# Mutations in a nanobody designed against ClpS

The target is the ATP-dependent Clp protease adapter protein ClpS.

Target sequence: MSQKTVHDQDNALLLETGNTKVAPPPRYQVLLLNDDYTPMDFVIVVLQQFFAMDLKKATQVMLHVHTRGCGVCGFYTREVAESKVAQVNEFSRIHQHPLLCTMKQA

Starting nanobody, numbered sequentially rather than by an antibody scheme: EVQLVESGGGVVQPGGSLRLSCAASGFTLSNYMMTWYRQAAGIERELIAAIHPNGILYYVDSVKGRFTISRDNSENTMYLQMNSLRAEDTGLYYCARLPEGDPLRIGSRGGASWGQGTLVTVSS

The predicted pose of the binder on its target:
Amino acid sequence: MSQKTVHDQDNALLLETGNTKVAPPPRYQVLLLNDDYTPMDFVIVVLQQFFAMDLKKATQVMLHVHTRGCGVCGFYTREVAESKVAQVNEFSRIHQHPLLCTMKQA
Amino acid sequence: EVQLVESGGGVVQPGGSLRLSCAASGFTLSNYMMTWYRQAAGIERELIAAIHPNGILYYVDSVKGRFTISRDNSENTMYLQMNSLRAEDTGLYYCARLPEGDPLRIGSRGGASWGQGTLVTVSS
Repeated sequence: MSQKTVHDQDNALLLETGNTKVAPPPRYQVLLLNDDYTPMDFVIVVLQQFFAMDLKKATQVMLHVHTRGCGVCGFYTREVAESKVAQVNEFSRIHQHPLLCTMKQA
Repeated sequence: EVQLVESGGGVVQPGGSLRLSCAASGFTLSNYMMTWYRQAAGIERELIAAIHPNGILYYVDSVKGRFTISRDNSENTMYLQMNSLRAEDTGLYYCARLPEGDPLRIGSRGGASWGQGTLVTVSS
């Protein structure tokens, strides 16, 4: 059975090939890493501006980074995660902070 | 002189409750990141709860839902309400003010000012 046009609403599937079902694209988590120099308030700003967190969530994630050494900011497709990492690292560089944003497959 | 005095520790059965107090003098408690740490025998102190100057609360997973941090700014006192206590909660509990800095850094640890600690023992 191949159902090219009736693969329902699943736009994430690779078409074809027979009856193979296509797994959804892998998700990536975006992380902030602790360091000894970046201001806590700057981390809160980053979380609000680039990850759409309200003040309460951003403060809690910042304290998680402080406590555990890193913190998850969100889960995204690969391209979106790469864009978030680049934006945050550039924002940190412009403001002369060593805050490092990275990503890893979830 | 900056001082922190913990009280309210004691011996309690599993499932019981205690309320710890941290009375502060020499500074305005609400202007600082205030934290609760605990130290079990042979283990480094671990941060378990914090209150940011903006009033936002943080808890580590092991105490979330069981412990509540609060402060009374008129009494310059921070509290830790501990419910559903477990044997693994046994330890010496400290309050701490994180180091004053301009600005406070994400890697800063407690240790600029500490209380003397109050002992909590959870045993049957």

All structures and binding effects here are computed and would need experiments to confirm them.

1. How does the nanobody with Asn54His and Leu104Tyr bind compared with the starting design? It is predicted to bind more weakly, so the start remains the current lead. There, Asn54 in CDR2 only grazes target Leu55 and Thr59, while Leu104 in CDR3 rests against target Met40 and shares a backbone hydrogen bond with it. A bulkier tyrosine may disturb that pairing, but the variant cannot be placed reliably, and either mutation could be responsible.

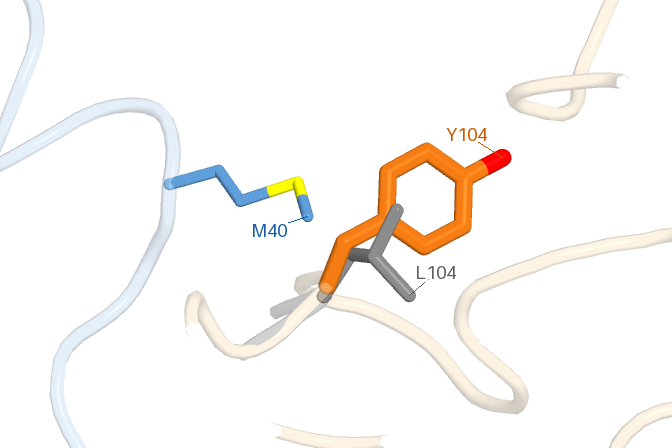
Leu104Tyr beside target Met40, with the old side chain in gray, the new one in orange and the target in blue. Only one of the repeated predictions is pictured each time, with dashes for its possible hydrogen bonds; some don't hold up in repeat predictions, and the text doesn't count them.

2. Is the Met33Asp variant at least as good a binder as the current lead? No, its predicted binding falls short, and the lead is unchanged. Met33 in CDR1 lies against target Met40 and Leu63. The variant has no dependable pose, but in this design a short, charged aspartate probably gives up those hydrophobic contacts with nothing to compensate.

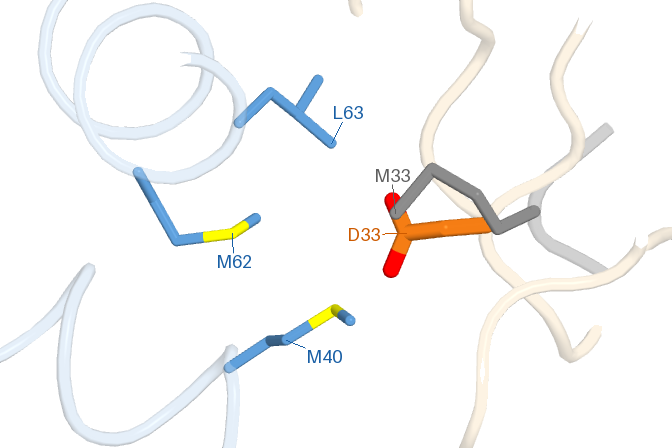
Met33Asp with target Met40, Met62 and Leu63.

3. Is there any binding benefit from Ile106Leu? Yes, a benefit is predicted, and this variant becomes the current lead. Both CDR3 residues sit in a pocket formed partly by target Val43, Met62 and His66, with their backbone hydrogen bonded to target Thr38 and His66. Leucine trades packing against target Asp35, Thr38 and Met40 for contact with Asn34 and Val65. Since the two side chains are equal in size, branching farther from the backbone seems to fit this pocket better.

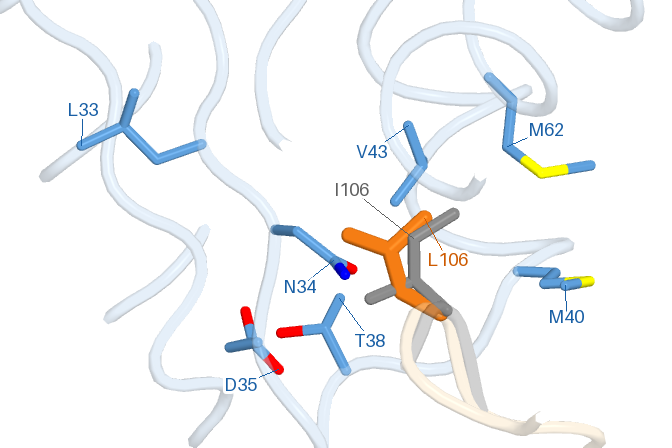
Ile106Leu among target residues including Asn34, Thr38, Met40, Val43 and Met62.

4. Could Gly107Gln with Ser108His weaken the interaction? Yes, the pair is expected to weaken it greatly and is dropped. In the current lead, both CDR3 residues form hydrogen bonds through their backbone, Gly107 to target Asp35 and Ser108 to target His66. Larger side chains may keep the loop from lying close enough for those bonds, though no trustworthy structure shows this or separates the two mutations.

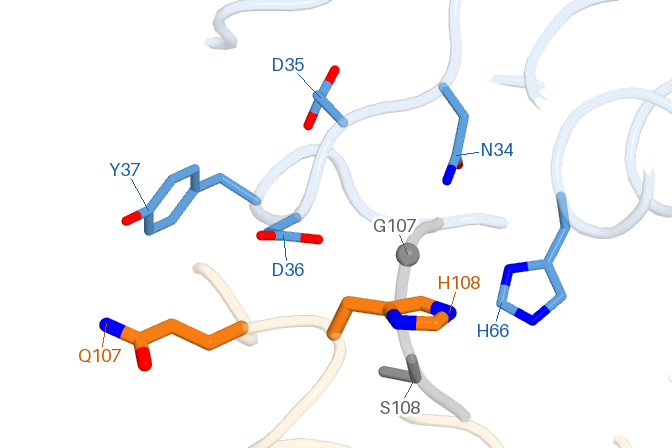
Gly107Gln and Ser108His near target Asn34, Asp35, Asp36, Tyr37 and His66.

5. How does the Tyr58Asp variant compare with the current lead? Its computed binding is weaker, so the tyrosine stays. Tyr58 in CDR2 lays its ring against Leu63, His64 and Thr67 on a target helix and hydrogen bonds to that histidine. Where aspartate would sit is uncertain, but it is probably too small and polar to cover the same surface.

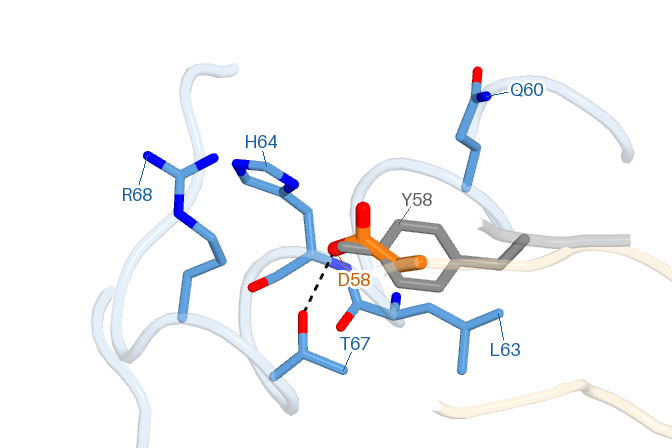
Tyr58Asp with target Gln60, Leu63, His64, Thr67 and Arg68.

6. Does the Tyr58Ala variant clear the bar set by the current lead? No, it is predicted to fall far short and is set aside. Alanine has neither the ring that covers the target helix nor the hydroxyl for bonding to target His64. No clear binding mode emerges, but a loss with a neutral residue as well as an acidic one suggests that the missing tyrosine matters more than added charge.

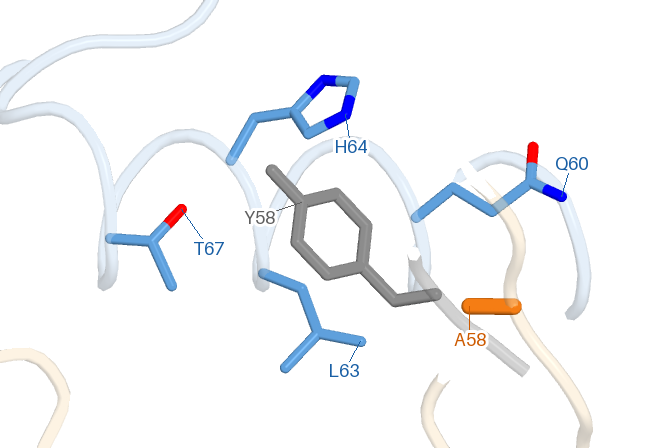
Tyr58Ala with target Gln60, Leu63, His64 and Thr67.

7. Does His52Gln bring any binding benefit? None; it is a large predicted liability and is not kept. His52 in CDR2 leans on target Thr59. Glutamine is also polar, but replaces a compact ring with a flexible chain, so shape may matter here. The variant's placement is unresolved, and this modest contact does not explain so large a loss.

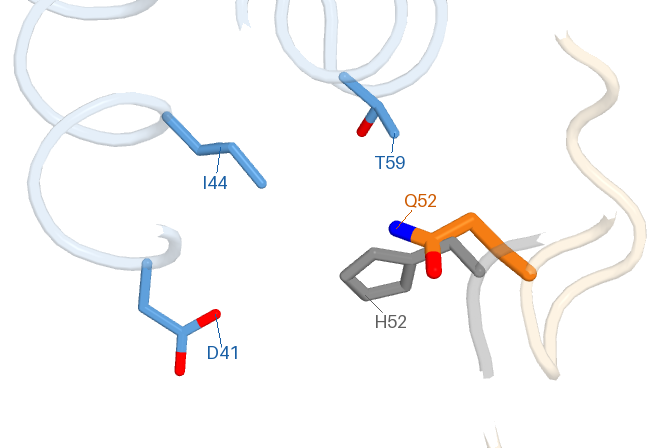
His52Gln near target Asp41, Ile44 and Thr59.

8. Could Tyr58Trp with Pro103Met loosen the nanobody's hold? Yes, modelled binding is much weaker, and neither mutation is retained. The current lead has Tyr58 against target Leu63, His64 and Thr67, and Pro103 in CDR3 against target Pro39. Tryptophan is aromatic but larger and lacks the hydroxyl, while methionine removes proline's restraint on the loop. Either could contribute, and there is no reliable complex to inspect.

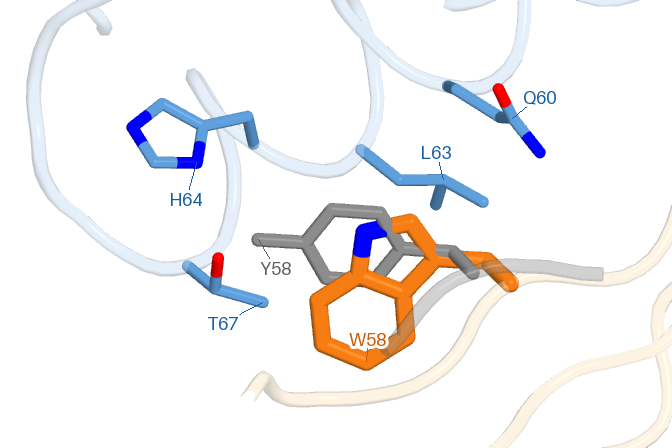
Tyr58Trp beside target Gln60, Leu63, His64 and Thr67.

9. How does the variant with His52Tyr and Leu106Ser bind relative to the current lead? It is predicted to bind far more weakly and is discarded. Tyrosine enlarges the ring next to target Thr59, and serine replaces the leucine nestled against target Val43, Met62 and Val65. A poorly filled hydrophobic pocket is a plausible cause, although the new contacts are unknown and the tyrosine may share the blame.

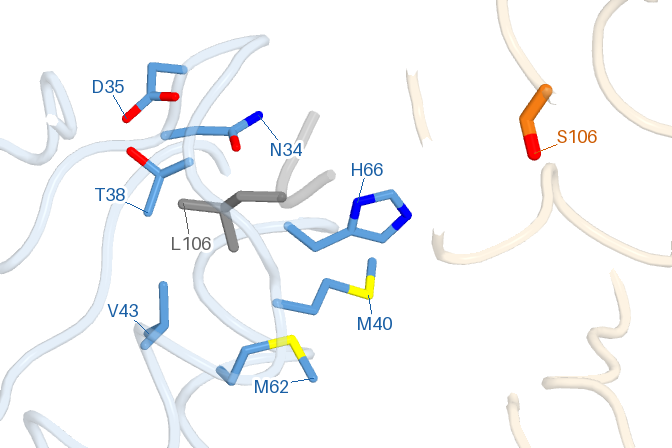
Leu106Ser, laid onto the earlier design's pose, with target residues including Val43, Met62 and His66.

10. Does a variant with Leu106Phe and Gly107Ala at least match the current lead? No, its computed binding is far poorer, so the lead stands. Phenylalanine is hydrophobic, but its rigid ring may not fit where leucine meets target Val43 and Met62. Alanine may restrict the backbone that pairs with target Asp35. Both ideas are tentative, since the mutations come together and yield no convincing pose.

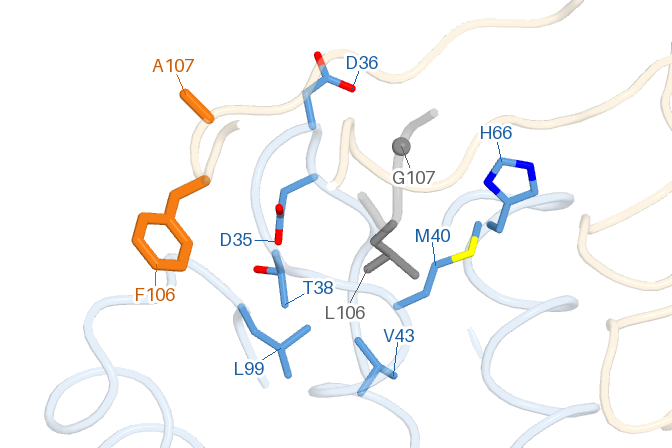
Leu106Phe and Gly107Ala, laid onto the earlier design's pose, with target residues including Asp35, Thr38, Val43 and His66.

11. Is anything gained in binding from Asp102Ala? Yes, a gain is predicted, and the mutation joins Ile106Leu in the current lead. Asp102 in CDR3 has no lasting contact with the target, whereas Ala102 pairs its backbone with that of target Met40, a role previously held by binder Leu104. The pose shifts, and Leu104 moves into the pocket at target Val43, Met62 and Val65 in place of binder Leu106. In CDR2, His52 gains a hydrogen bond to target Asp41 and contact with Ile44, and Asn54 settles against target Leu55. In exchange, binder Tyr58 loses its hydrogen bond to target His64, and binder Pro103 leaves target Pro39. Removing a charge beside the hydrophobic Met40 may be what permits this rearrangement.

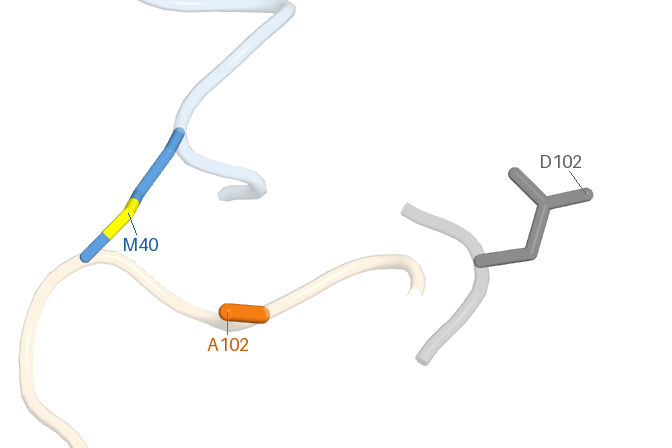
Asp102Ala beside target Met40, with the old binder laid onto the new pose.

12. Might Asn54Phe with Pro103Gly weaken binding? Yes, a large loss is expected, and the pair is rejected. Binder Asn54 now touches target Leu55 and hydrogen bonds to Thr59, while binder Pro103 rests on target Tyr37. A phenylalanine side chain cannot form that bond, and glycine removes the proline ring and frees the loop. With no settled structure for the variant, either remains a possible cause.

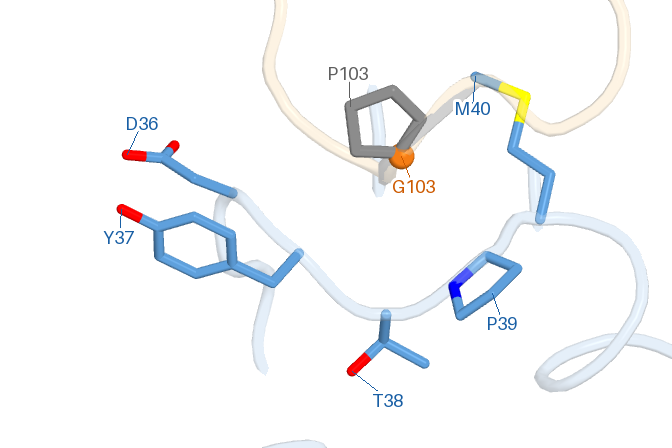
Pro103Gly alongside the target stretch from Asp36 to Met40.

13. How well does the Ile56Arg variant bind next to the current lead? Its predicted binding is much weaker, so isoleucine remains. Ile56 in CDR2 fits against target Lys56 and Thr59. The arginine cannot be located with confidence, but it may sacrifice compact nonpolar packing while bringing a positive charge close to the target's lysine.

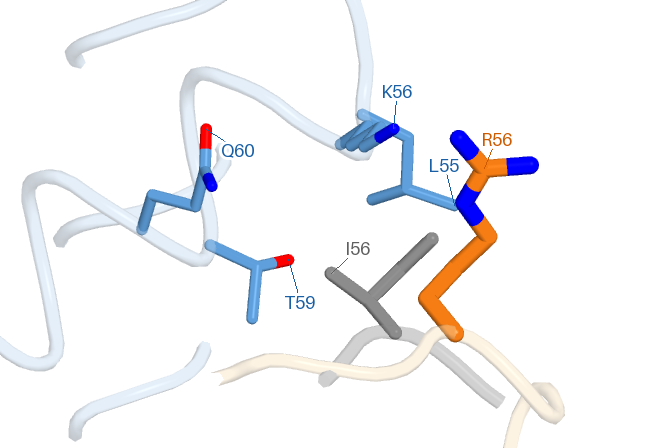
Ile56Arg with target Leu55, Lys56, Thr59 and Gln60.

14. Can the variant with Ile56Thr and Tyr58Thr hold its own against the current lead? No, it falls far behind in predicted binding and is not carried forward. The original residues together cover the target helix at Lys56, Thr59, Gln60, Leu63, His64 and Thr67, with binder Tyr58 now hydrogen bonded to that last threonine. Smaller, polar side chains would probably leave much of this surface uncovered, though their actual contacts are undetermined.

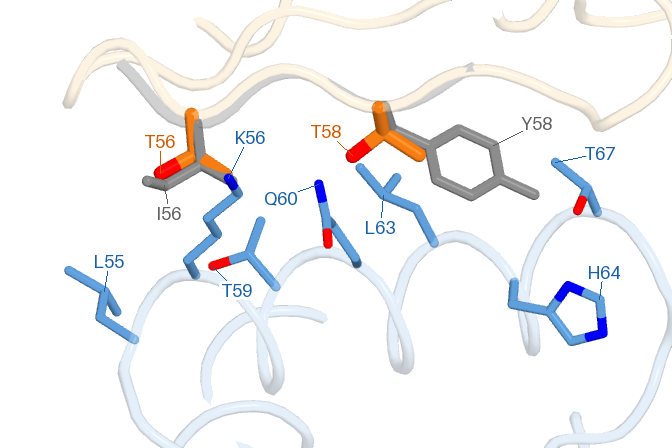
Ile56Thr and Tyr58Thr, laid onto the earlier design's pose, with target residues including Lys56, Thr59, Leu63, His64 and Thr67.

15. Do Ile56Gln and Leu104Gln together offer any binding benefit? None; they are a severe liability in the prediction, and both are dropped. Binder Ile56 lies on target Lys56 and Thr59, and binder Leu104 fills the pocket lined by target Asn34, Val43, Met62 and Val65. Burying an amide is costly without hydrogen bond partners, which could explain the loss. No credible pose confirms this, and neither mutation is tested alone.

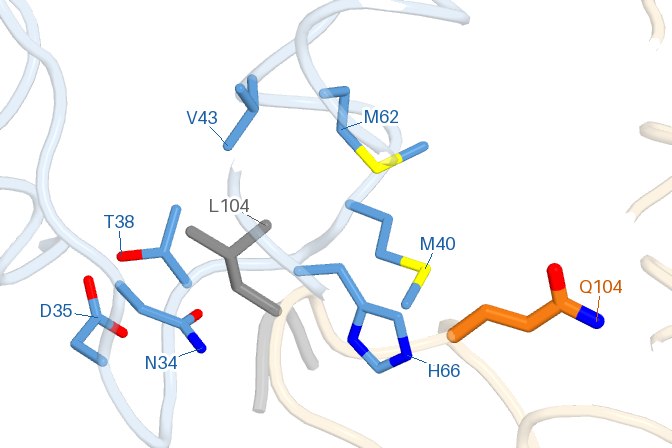
Leu104Gln, laid onto the earlier design's pose, with target residues including Asn34, Thr38, Val43 and Met62.

16. Could His52Val with Ala102Trp weaken the interaction? Yes, the computed interaction is weaker, and the current lead stays. Binder Trp102 packs against target Met40, Ile44 and Met62, but lacks alanine's backbone bond to Met40. Binder Val52 only brushes target Thr59 and Leu63, giving up histidine's bond to target Asp41 and contact with Ile44. The pose shifts, adding contacts at binder Ile56, Tyr58 and Pro103, while binder Asn54 loses target Leu55 and Thr59 and binder Leu98 loses target Met40. The added hydrophobic bulk apparently fails to repay these losses.

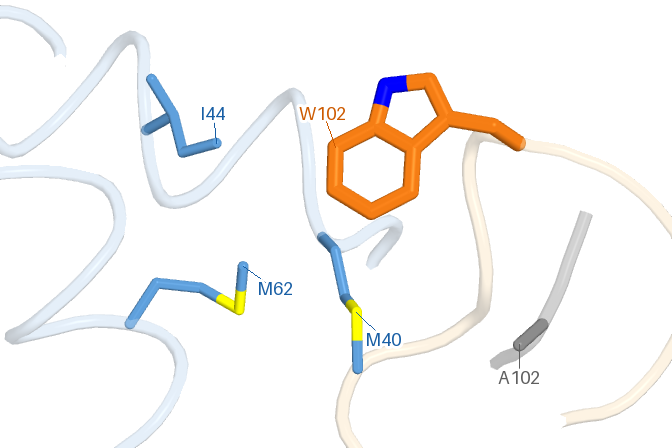
Ala102Trp with target Met40, Ile44 and Met62, the old binder laid onto the new pose.

17. How does the variant with Met33Asp and Arg109Asn compare with the current lead? It is predicted to bind more tightly and becomes the current lead. Binder Asp33 only skims target Met40 and Leu63, where methionine made fuller contact, and neither residue at CDR3 position 109 engages the target steadily. Elsewhere, binder Ala50 meets target Leu63 and binder Tyr58 regains its bond to target His64, while binder Arg105 loses a backbone bond to target Asn34. Met33Asp alone is unfavorable in trial 2, so the difference may lie in the shifted pose or in Arg109Asn. The contacts do not settle which.

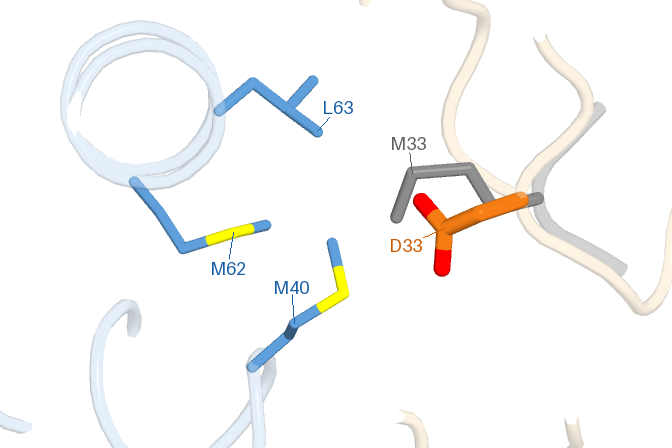
Met33Asp beside target Met40, Met62 and Leu63.

18. Is the variant with Leu57Thr and Leu106Gly at least the equal of the current lead? Yes, it surpasses it in predicted binding and takes its place. In CDR2, Thr57 keeps the backbone hydrogen bond that leucine makes to target Gln60. Binder Leu106, no longer in the pocket, merely rests on target His66, whereas glycine hydrogen bonds to that residue through its backbone. Binder Pro103 also gains a backbone bond to His66 as it leaves target Tyr37, and binder Leu104 trades packing on target Met62 for Thr38. Glycine may let the loop approach more closely, although its effect is not separated from that of Leu57Thr.

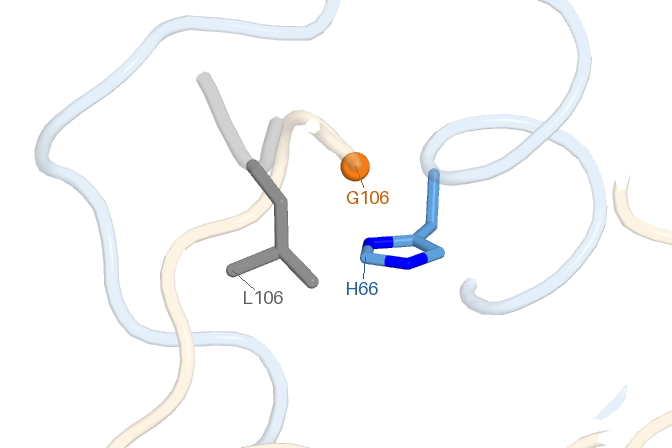
Leu106Gly beside target His66.

19. Is there any binding benefit from Asp33Val with Pro103Met? Neither benefit nor harm to speak of is predicted, so the current lead is kept. Binder Val33, like the aspartate, hardly reaches target Met40 and Leu63. Binder Met103 spreads along the target loop from Asp36 to Pro39, but lacks proline's backbone bond to target His66. Contacts with target Met62 and Asn34 return elsewhere, while the bond to target Asp41 and some packing on Met40 and Thr38 disappear. The gains and losses seem to cancel.

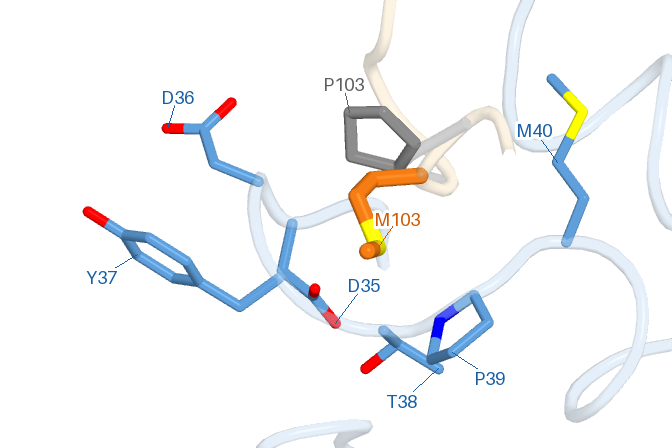
Pro103Met alongside the target stretch from Asp35 to Met40.

The best design overall comes from trial 18 and is predicted to bind far better than the start. Its net mutations are Met33Asp, Leu57Thr, Asp102Ala, Ile106Gly and Arg109Asn.

Final sequence: EVQLVESGGGVVQPGGSLRLSCAASGFTLSNYDMTWYRQAAGIERELIAAIHPNGITYYVDSVKGRFTISRDNSENTMYLQMNSLRAEDTGLYYCARLPEGAPLRGGSNGGASWGQGTLVTVSS

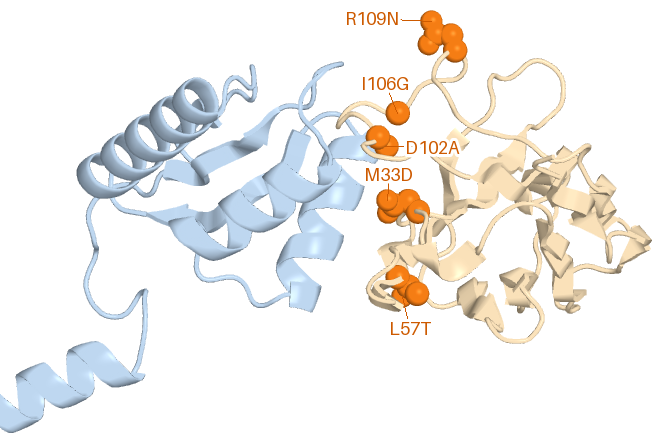
The final complex, with the target in pale blue, the binder in pale orange and the side chains that differ from the start as orange spheres.

Against ClpS, the predictions favor a leucine in the pocket around target Val43 and Val65, held by backbone hydrogen bonds to target Thr38 and His66. Binder position 106 supplies it in the earlier pose and position 104 in the final one. Isoleucine does less well, and variants with a polar or aromatic replacement fare much worse, though each carries a second mutation. Around that leucine, the predictions favor small CDR3 residues that pair backbone to backbone, with Ala102 at target Met40 and Gly106 at target His66. Binder Arg105 adds a backbone bond to target Asp35 and a salt bridge to Asp36.

Along the target's helices, the favored CDR2 keeps His52 by target Asp41 and Ile44, Asn54 bonded to target Thr59, a nonpolar Ile56 by target Lys56, and Tyr58 across target Leu63, His64 and Thr67. Binder position 33 appears tolerant in the final pose. The predictions argue against shrinking the binder's Tyr58, replacing its His52, putting a charged or polar side chain at its position 56, or leaving an aspartate at its position 102.